An aspartate lies among the leucines, glutamines and lysines on a helical face of FliJ, a flagellar protein from Dyadobacter. This face is the target for a nanobody of 113 residues.

Target sequence: MSNIHLYRQEYIRLLWVHTQQVSSLSAKVTEQRRALKLQQKRRIQSSGMLLGLVKKAFLKFTYISKLRELNQAFELDQAKLISMQQEELRKLKSSWESKYALIGGPLFQAS

Starting nanobody: QVQLQESGGGLVQPGGSLRLSCAASGTTFGDNGMGWYRQAPGKERELVASIFGNGFTLYAESVEGRFTISRDNVKNTLYLQMNSLKPEDTAMYYCRDGFSDSWGQGTQVTVSS

Backbone model:
Amino acid sequence: MSNIHLYRQEYIRLLWVHTQQVSSLSAKVTEQRRALKLQQKRRIQSSGMLLGLVKKAFLKFTYISKLRELNQAFELDQAKLISMQQEELRKLKSSWESKYALIGGPLFQAS
Amino acid sequence: QVQLQESGGGLVQPGGSLRLSCAASGTTFGDNGMGWYRQAPGKERELVASIFGNGFTLYAESVEGRFTISRDNVKNTLYLQMNSLKPEDTAMYYCRDGFSDSWGQGTQVTVSS
Repeated sequence: MSNIHLYRQEYIRLLWVHTQQVSSLSAKVTEQRRALKLQQKRRIQSSGMLLGLVKKAFLKFTYISKLRELNQAFELDQAKLISMQQEELRKLKSSWESKYALIGGPLFQAS
Repeated sequence: QVQLQESGGGLVQPGGSLRLSCAASGTTFGDNGMGWYRQAPGKERELVASIFGNGFTLYAESVEGRFTISRDNVKNTLYLQMNSLKPEDTAMYYCRDGFSDSWGQGTQVTVSS
């Protein structure tokens, strides 16, 4: 098996891993958003009718605050994941350039 | 290729406390999100607590006020402090990194009189 085929195999495997990581992070955040929404519904329902109006407004404000914080935390974690993935791709390319003097500069210039 | 190892489970009486640990090895991810999950026999795995890279935490309603998630980024270790334990907290507990689908072996928590 030629060195270019070995490099392509590792590259494709790494991209597949990166795709799974992005999907996994998104699915976890979606699950957490849903859990937060269900918790909000339960808290509102347990507040009673007329005597709970101020409490319901407070719970809605608190929910919106928590959701904003969750979304901000997700955006930061997603940016970190992308930065880590870009660094892993750079290290893979550098490792192969060092080990085998990879074939052709055009492979590293393709977008 | 993060490896996760849970520990600290055991048998405890109702009202007792346990502290679970999750040691991470391989590439550091101290700035990424992590979470604790649990699975009781015959039930689906459920999220117990999450901590995000910026320190934001989220808890399942059933454990809020009793459990505290924390992280030591120097040791790459995730913790779950469990207080006021109830029989319904009995489950296998797993930690999970926010970026992977891999699970650790888990640690058993049994709350019984």

Every structure and outcome here is a computed prediction, with nothing measured. Residues are numbered sequentially along each chain, without an antibody scheme, and swaps always refer to the nanobody.

That aspartate, Asp77, starts out hydrogen-bonded to the backbone of the nanobody's Gly33 in CDR1 and Gly53 in CDR2. CDR3 lies along the target's Ser24, Leu25 and Lys28, while framework glutamates reach its Arg42, Arg43 and Lys66. Each candidate is built on and compared with the baseline, the best design so far.

The first candidate combines F52N and F56L in CDR2, and the predicted effect is strongly negative. In the baseline, Phe52 rests on the target's Gln32, Leu70 and Ala73, and Phe56 on its Glu69, Leu70 and Ala73. The variant has no reliable pose, so its contacts are unknown. Losing both rings plausibly uncovers a shared hydrophobic patch, though neither swap can be blamed alone.

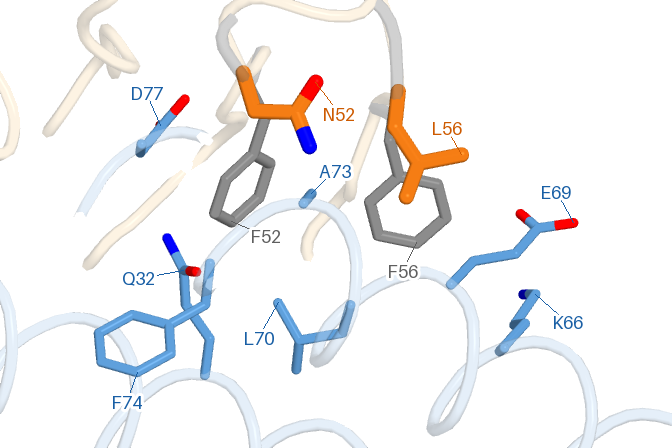
F52N and F56L are laid onto the earlier pose near Leu70 and Ala73, with old side chains gray, new ones orange and target residues blue. Here and below, any dashes link polar atoms that lie close in one sampled model; a bond that most other predictions lack is treated as absent in the text.

G33Y in CDR1 has a strongly negative predicted effect. Gly33 bonds to the target's Asp77 through its backbone, and with tyrosine there the complex cannot be placed with confidence. A large, rigid ring may not fit this close to the helices.

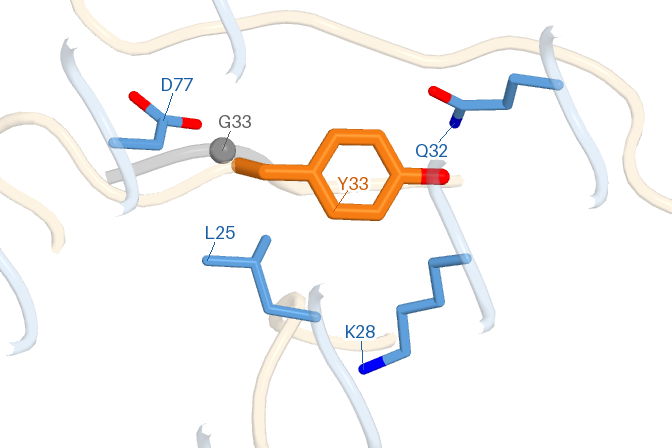
G33Y is overlaid on the earlier pose among the target's Leu25, Lys28, Gln32 and Asp77.

For D31L with L58E, the predicted effect is sharply negative. Asp31 in CDR1 forms a salt bridge with the target's Lys80, and Leu58 in CDR2 leans on its Gln32 and Leu36. No dependable pose emerges. Removing a charge pair or putting a carboxylate against a leucine could each be costly.

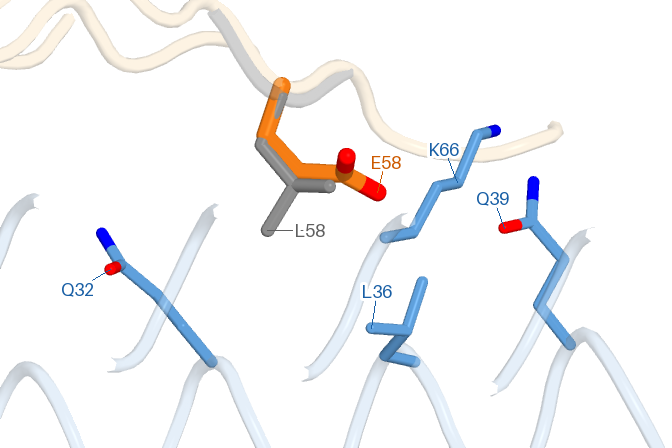
L58E is overlaid on the earlier pose beside the target's Gln32 and Leu36.

With N32F in CDR1, the predicted effect is positive. Asn32 only grazes the target's Asp77, whereas phenylalanine lies against Asp77, Lys80, Leu81 and Met84, probably covering nonpolar surface that the small amide leaves open. Elsewhere, the nanobody's Tyr37 gains a hydrogen bond to the target's Glu31, its Glu61 loses a salt bridge to Arg42, and its Phe99 leaves Met84. This candidate becomes the baseline.

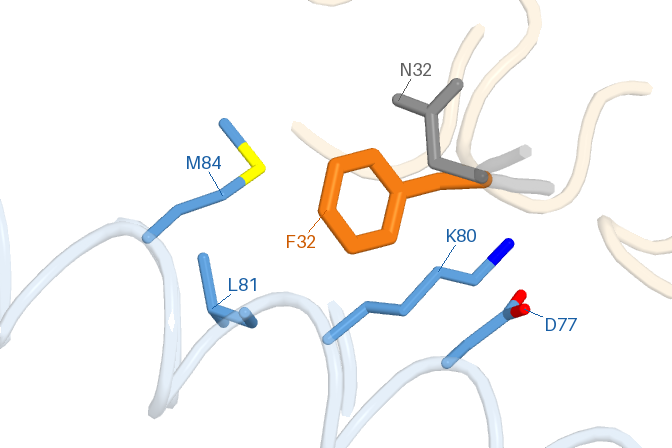
N32F is shown with the target's Asp77, Lys80, Leu81 and Met84.

Pairing F52L with G53R gives a strongly negative predicted effect and no trustworthy pose. Leucine offers the target's Leu70 and Ala73 less surface than the ring does. Arginine might seem a natural partner for the target's Asp77, but Gly53 makes that contact through its backbone and may have no room for a side chain.

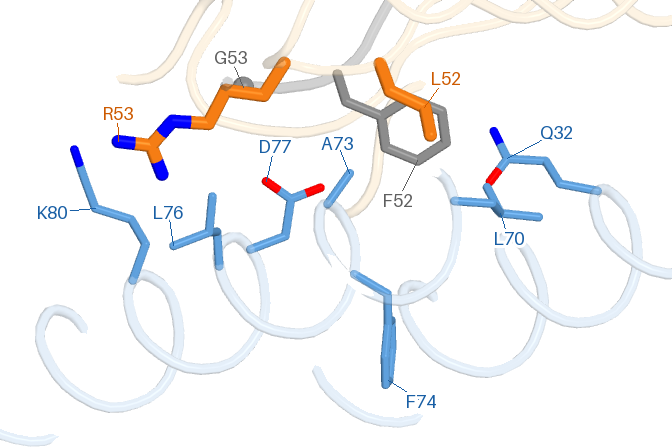
F52L and G53R are shown near the target's Leu70, Ala73 and Asp77.

The predicted effect of D31G with F56R is also strongly negative, and the pose is uncertain. Asp31 now bonds to the target's Lys80 through its backbone, which glycine could in principle still do. That makes the exchange of Phe56's ring for a charge beside the target's Leu70 the likelier cause, although this pair cannot establish it.

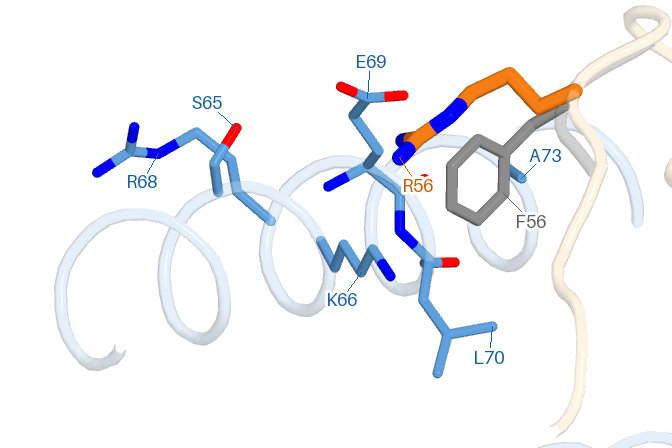
F56R is overlaid on the earlier pose near the target's Glu69, Leu70 and Ala73.

F99D in CDR3 produces a large negative predicted effect. Phe99 touches the target's Gln21 and Leu81, and its backbone bonds to Ser24. The aspartate version finds no convincing pose, perhaps because a short, charged side chain is poor cover for leucine.

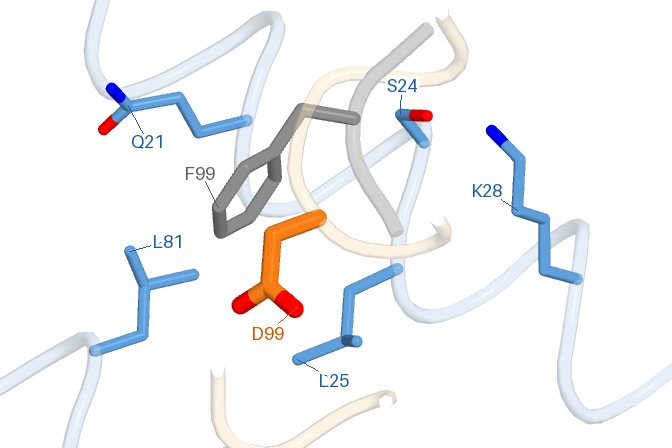
F99D is overlaid on the earlier pose near the target's Gln21, Ser24 and Leu81.

For F52T, the predicted effect is strongly negative, with no reliable placement of the nanobody. Here the change at position 52 stands alone. Threonine is probably too short and polar to span the target's Gln32, Leu70 and Ala73 as phenylalanine does.

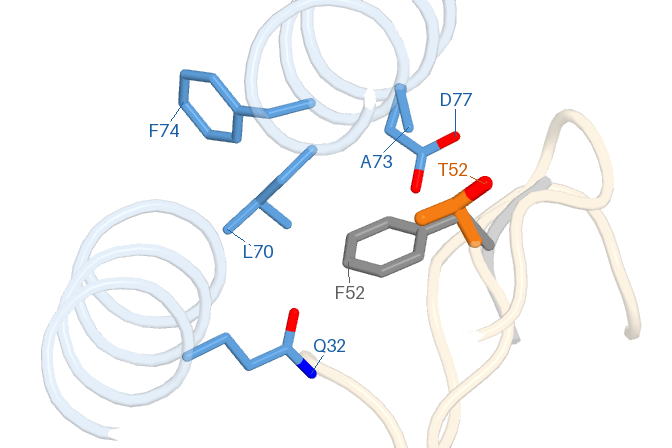
F52T is overlaid on the earlier pose among the target's Gln32, Leu70 and Ala73.

Together, F56I and Y59D in CDR2 have a heavily negative predicted effect and leave the pose unresolved. Isoleucine keeps position 56 hydrophobic but lacks the flat face that lies on the target's Leu70 and Ala73. Tyr59 merely brushes the target's Gln39, yet it may support the nanobody's own fold, so either swap could be responsible.

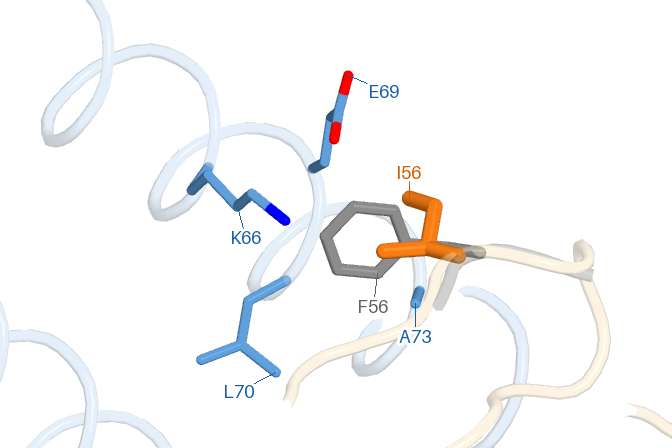
F56I is shown with the target's Lys66, Glu69, Leu70 and Ala73.

F32W with D101L has an essentially neutral predicted effect. Of the target residues that Phe32 touches, tryptophan keeps only Met84. In CDR3, position 101 trades a hydrogen bond to the target's Ser24 for packing on Gln20. Salt bridges return from the nanobody's Asp31 and Glu61 to Lys80 and Arg42, so gains and losses may cancel. The baseline keeps Phe32 and Asp101.

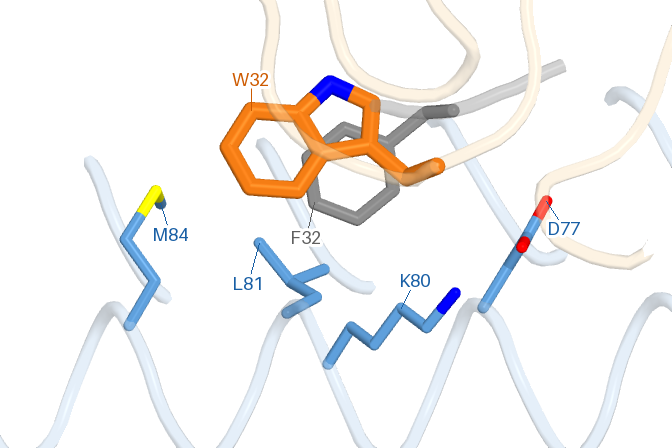
F32W is shown with the target's Asp77, Lys80, Leu81 and Met84.

The predicted effect of F52M is negative. Methionine still meets the target's Leu70 and Ala73 and reaches Phe74 in place of Gln32, while the nanobody's Phe56 loses touch with Ala73. A long hydrophobic chain apparently preserves the pose, but the ring may fill the space better and help seat its neighbour.

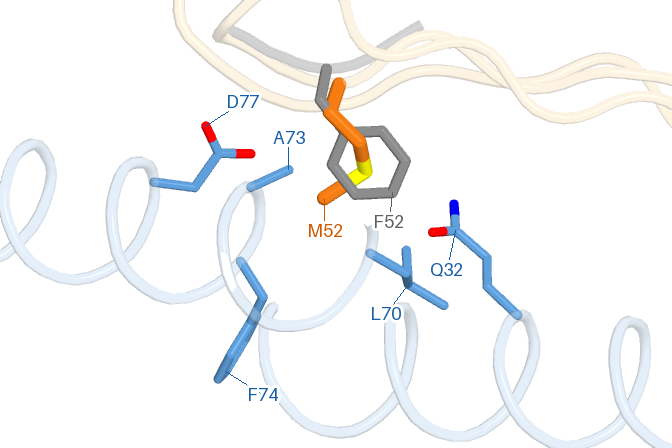
F52M is shown among the target's Gln32, Leu70, Ala73 and Phe74.

N54G in CDR2 likewise has a negative predicted effect. Asn54 sits against the target's Ala73 and Leu76, whereas glycine just skims Asp77. The nanobody's Asp101 also loses its bond to Ser24. Even a polar side chain can provide useful packing, and glycine may loosen the loop as well.

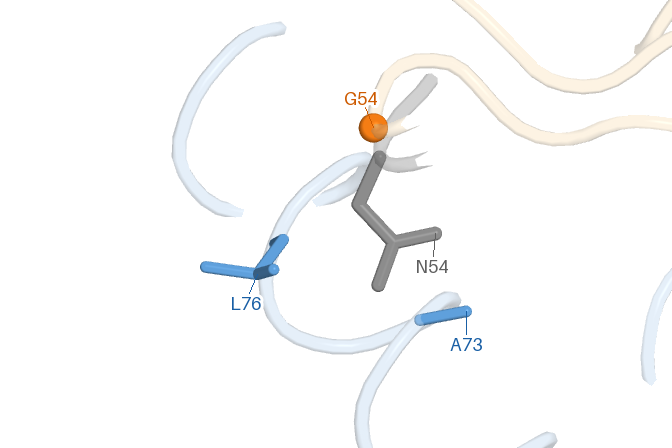
N54G is shown beside the target's Ala73 and Leu76.

For F32M, the predicted effect is positive. Methionine touches the same target residues as phenylalanine, namely Asp77, Lys80, Leu81 and Met84, and its flexible chain may settle among them more easily. The nanobody's Asp31 and Glu61 regain their salt bridges, but they do so in the tryptophan candidate too, so the contacts do not fully explain the gain. Met32 joins the baseline.

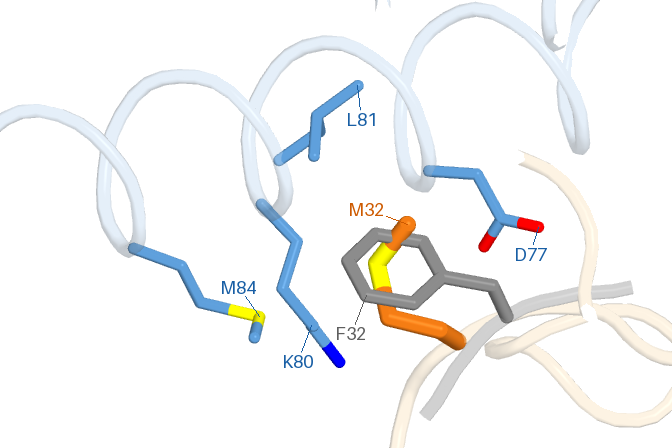
F32M is shown with the target's Asp77, Lys80, Leu81 and Met84.

When D31R accompanies G33L, the predicted effect is positive. Arg31 gives up the salt bridge to the target's Lys80 and bonds to it through the backbone. Leu33 keeps the backbone bond to Asp77 and adds packing on Leu25, while the nanobody's Phe52 shifts from the target's Gln32 to Val29 and Phe74. Leucine may fill a gap too tight for tyrosine, though the baseline has changed since G33Y and neither swap is tested alone. Both are carried forward.

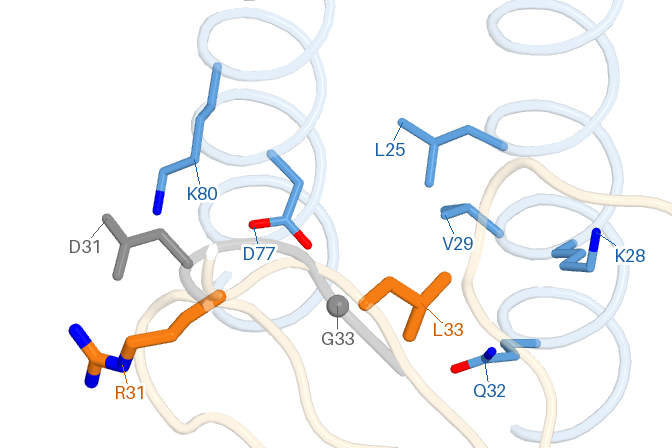
D31R and G33L are shown with the target's Leu25, Val29, Asp77 and Lys80.

On its own, F56R has a strongly negative predicted effect. Phe56 now lies across the target's Lys66, Glu69, Leu70 and Ala73, and replacing it leaves no credible pose. Although arginine could pair with Glu69, the site seems to need nonpolar cover more, and Lys66 may repel the new charge.

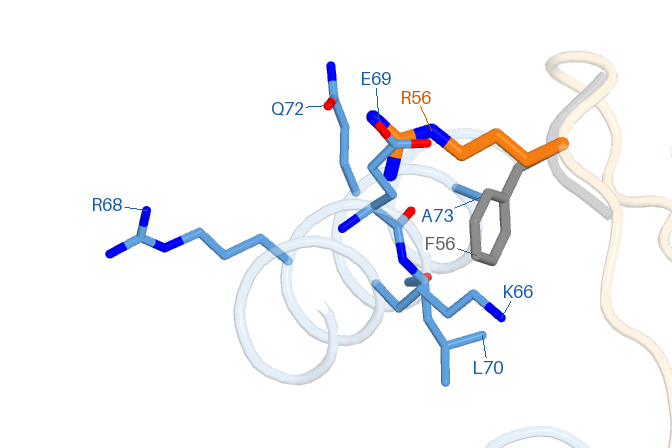
F56R is overlaid on the earlier pose near the target's Lys66, Glu69, Leu70 and Ala73.

G53P brings a large negative predicted effect, and the complex cannot be modelled with confidence. Proline has no backbone NH to offer the target's Asp77, and it restricts the loop's shape. Together with the earlier arginine candidate, this suggests that the turn suits glycine's small size and freedom.

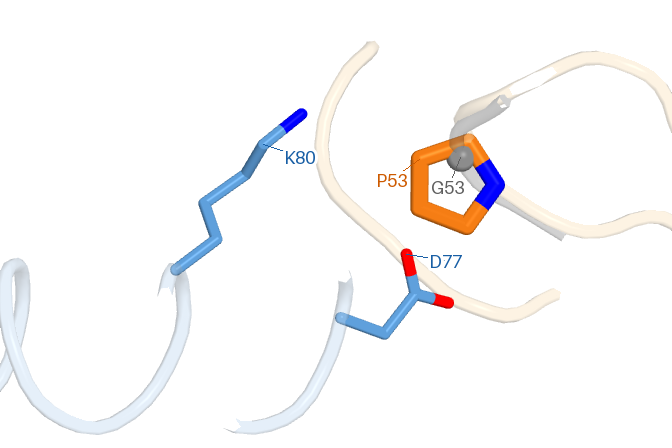
G53P is overlaid on the earlier pose near the target's Asp77 and Lys80.

The best design overall carries D31R, N32M and G33L, all in CDR1. Its predicted interface is confident, and its predicted advantage over the start is large.

Final nanobody: QVQLQESGGGLVQPGGSLRLSCAASGTTFGRMLMGWYRQAPGKERELVASIFGNGFTLYAESVEGRFTISRDNVKNTLYLQMNSLKPEDTAMYYCRDGFSDSWGQGTQVTVSS

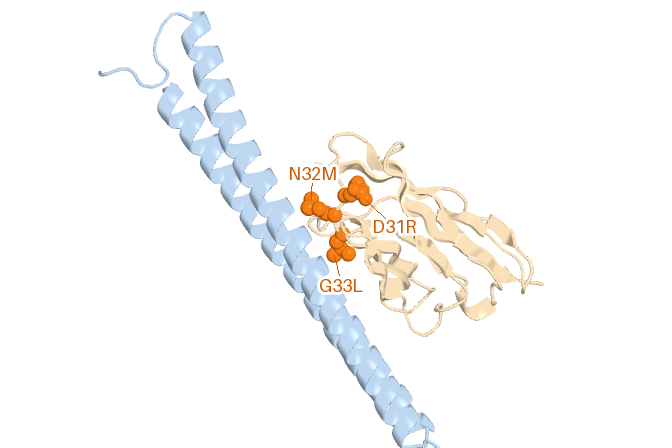
The final complex shows the target in pale blue and the nanobody in pale orange, with side chains that differ from the start as orange spheres.

The predictions favor a binder that meets the target's Asp77 with backbone hydrogen bonds from positions 33 and 53 and surrounds them with hydrophobic packing. In CDR2, that means phenylalanines at 52 and 56 over the target's Leu70 and Ala73, glycine at 53, and a side chain such as asparagine at 54 against Leu76. In CDR1, they favor methionine at 32, ahead of phenylalanine and asparagine, against the target's Leu81 and Met84. Leucine at 33, reaching Leu25, is favored in combination with arginine at 31, so a salt bridge to Lys80 appears dispensable. In CDR3, Phe99 is worth keeping against the target's Leu81. The framework salt bridges to Arg42, Arg43 and Lys66 are present in the final model but are never tested directly.

The predictions weigh against smaller or polar replacements at 52, charges in place of the rings at 56 and 99, tyrosine at 33, proline at 53 and glycine at 54.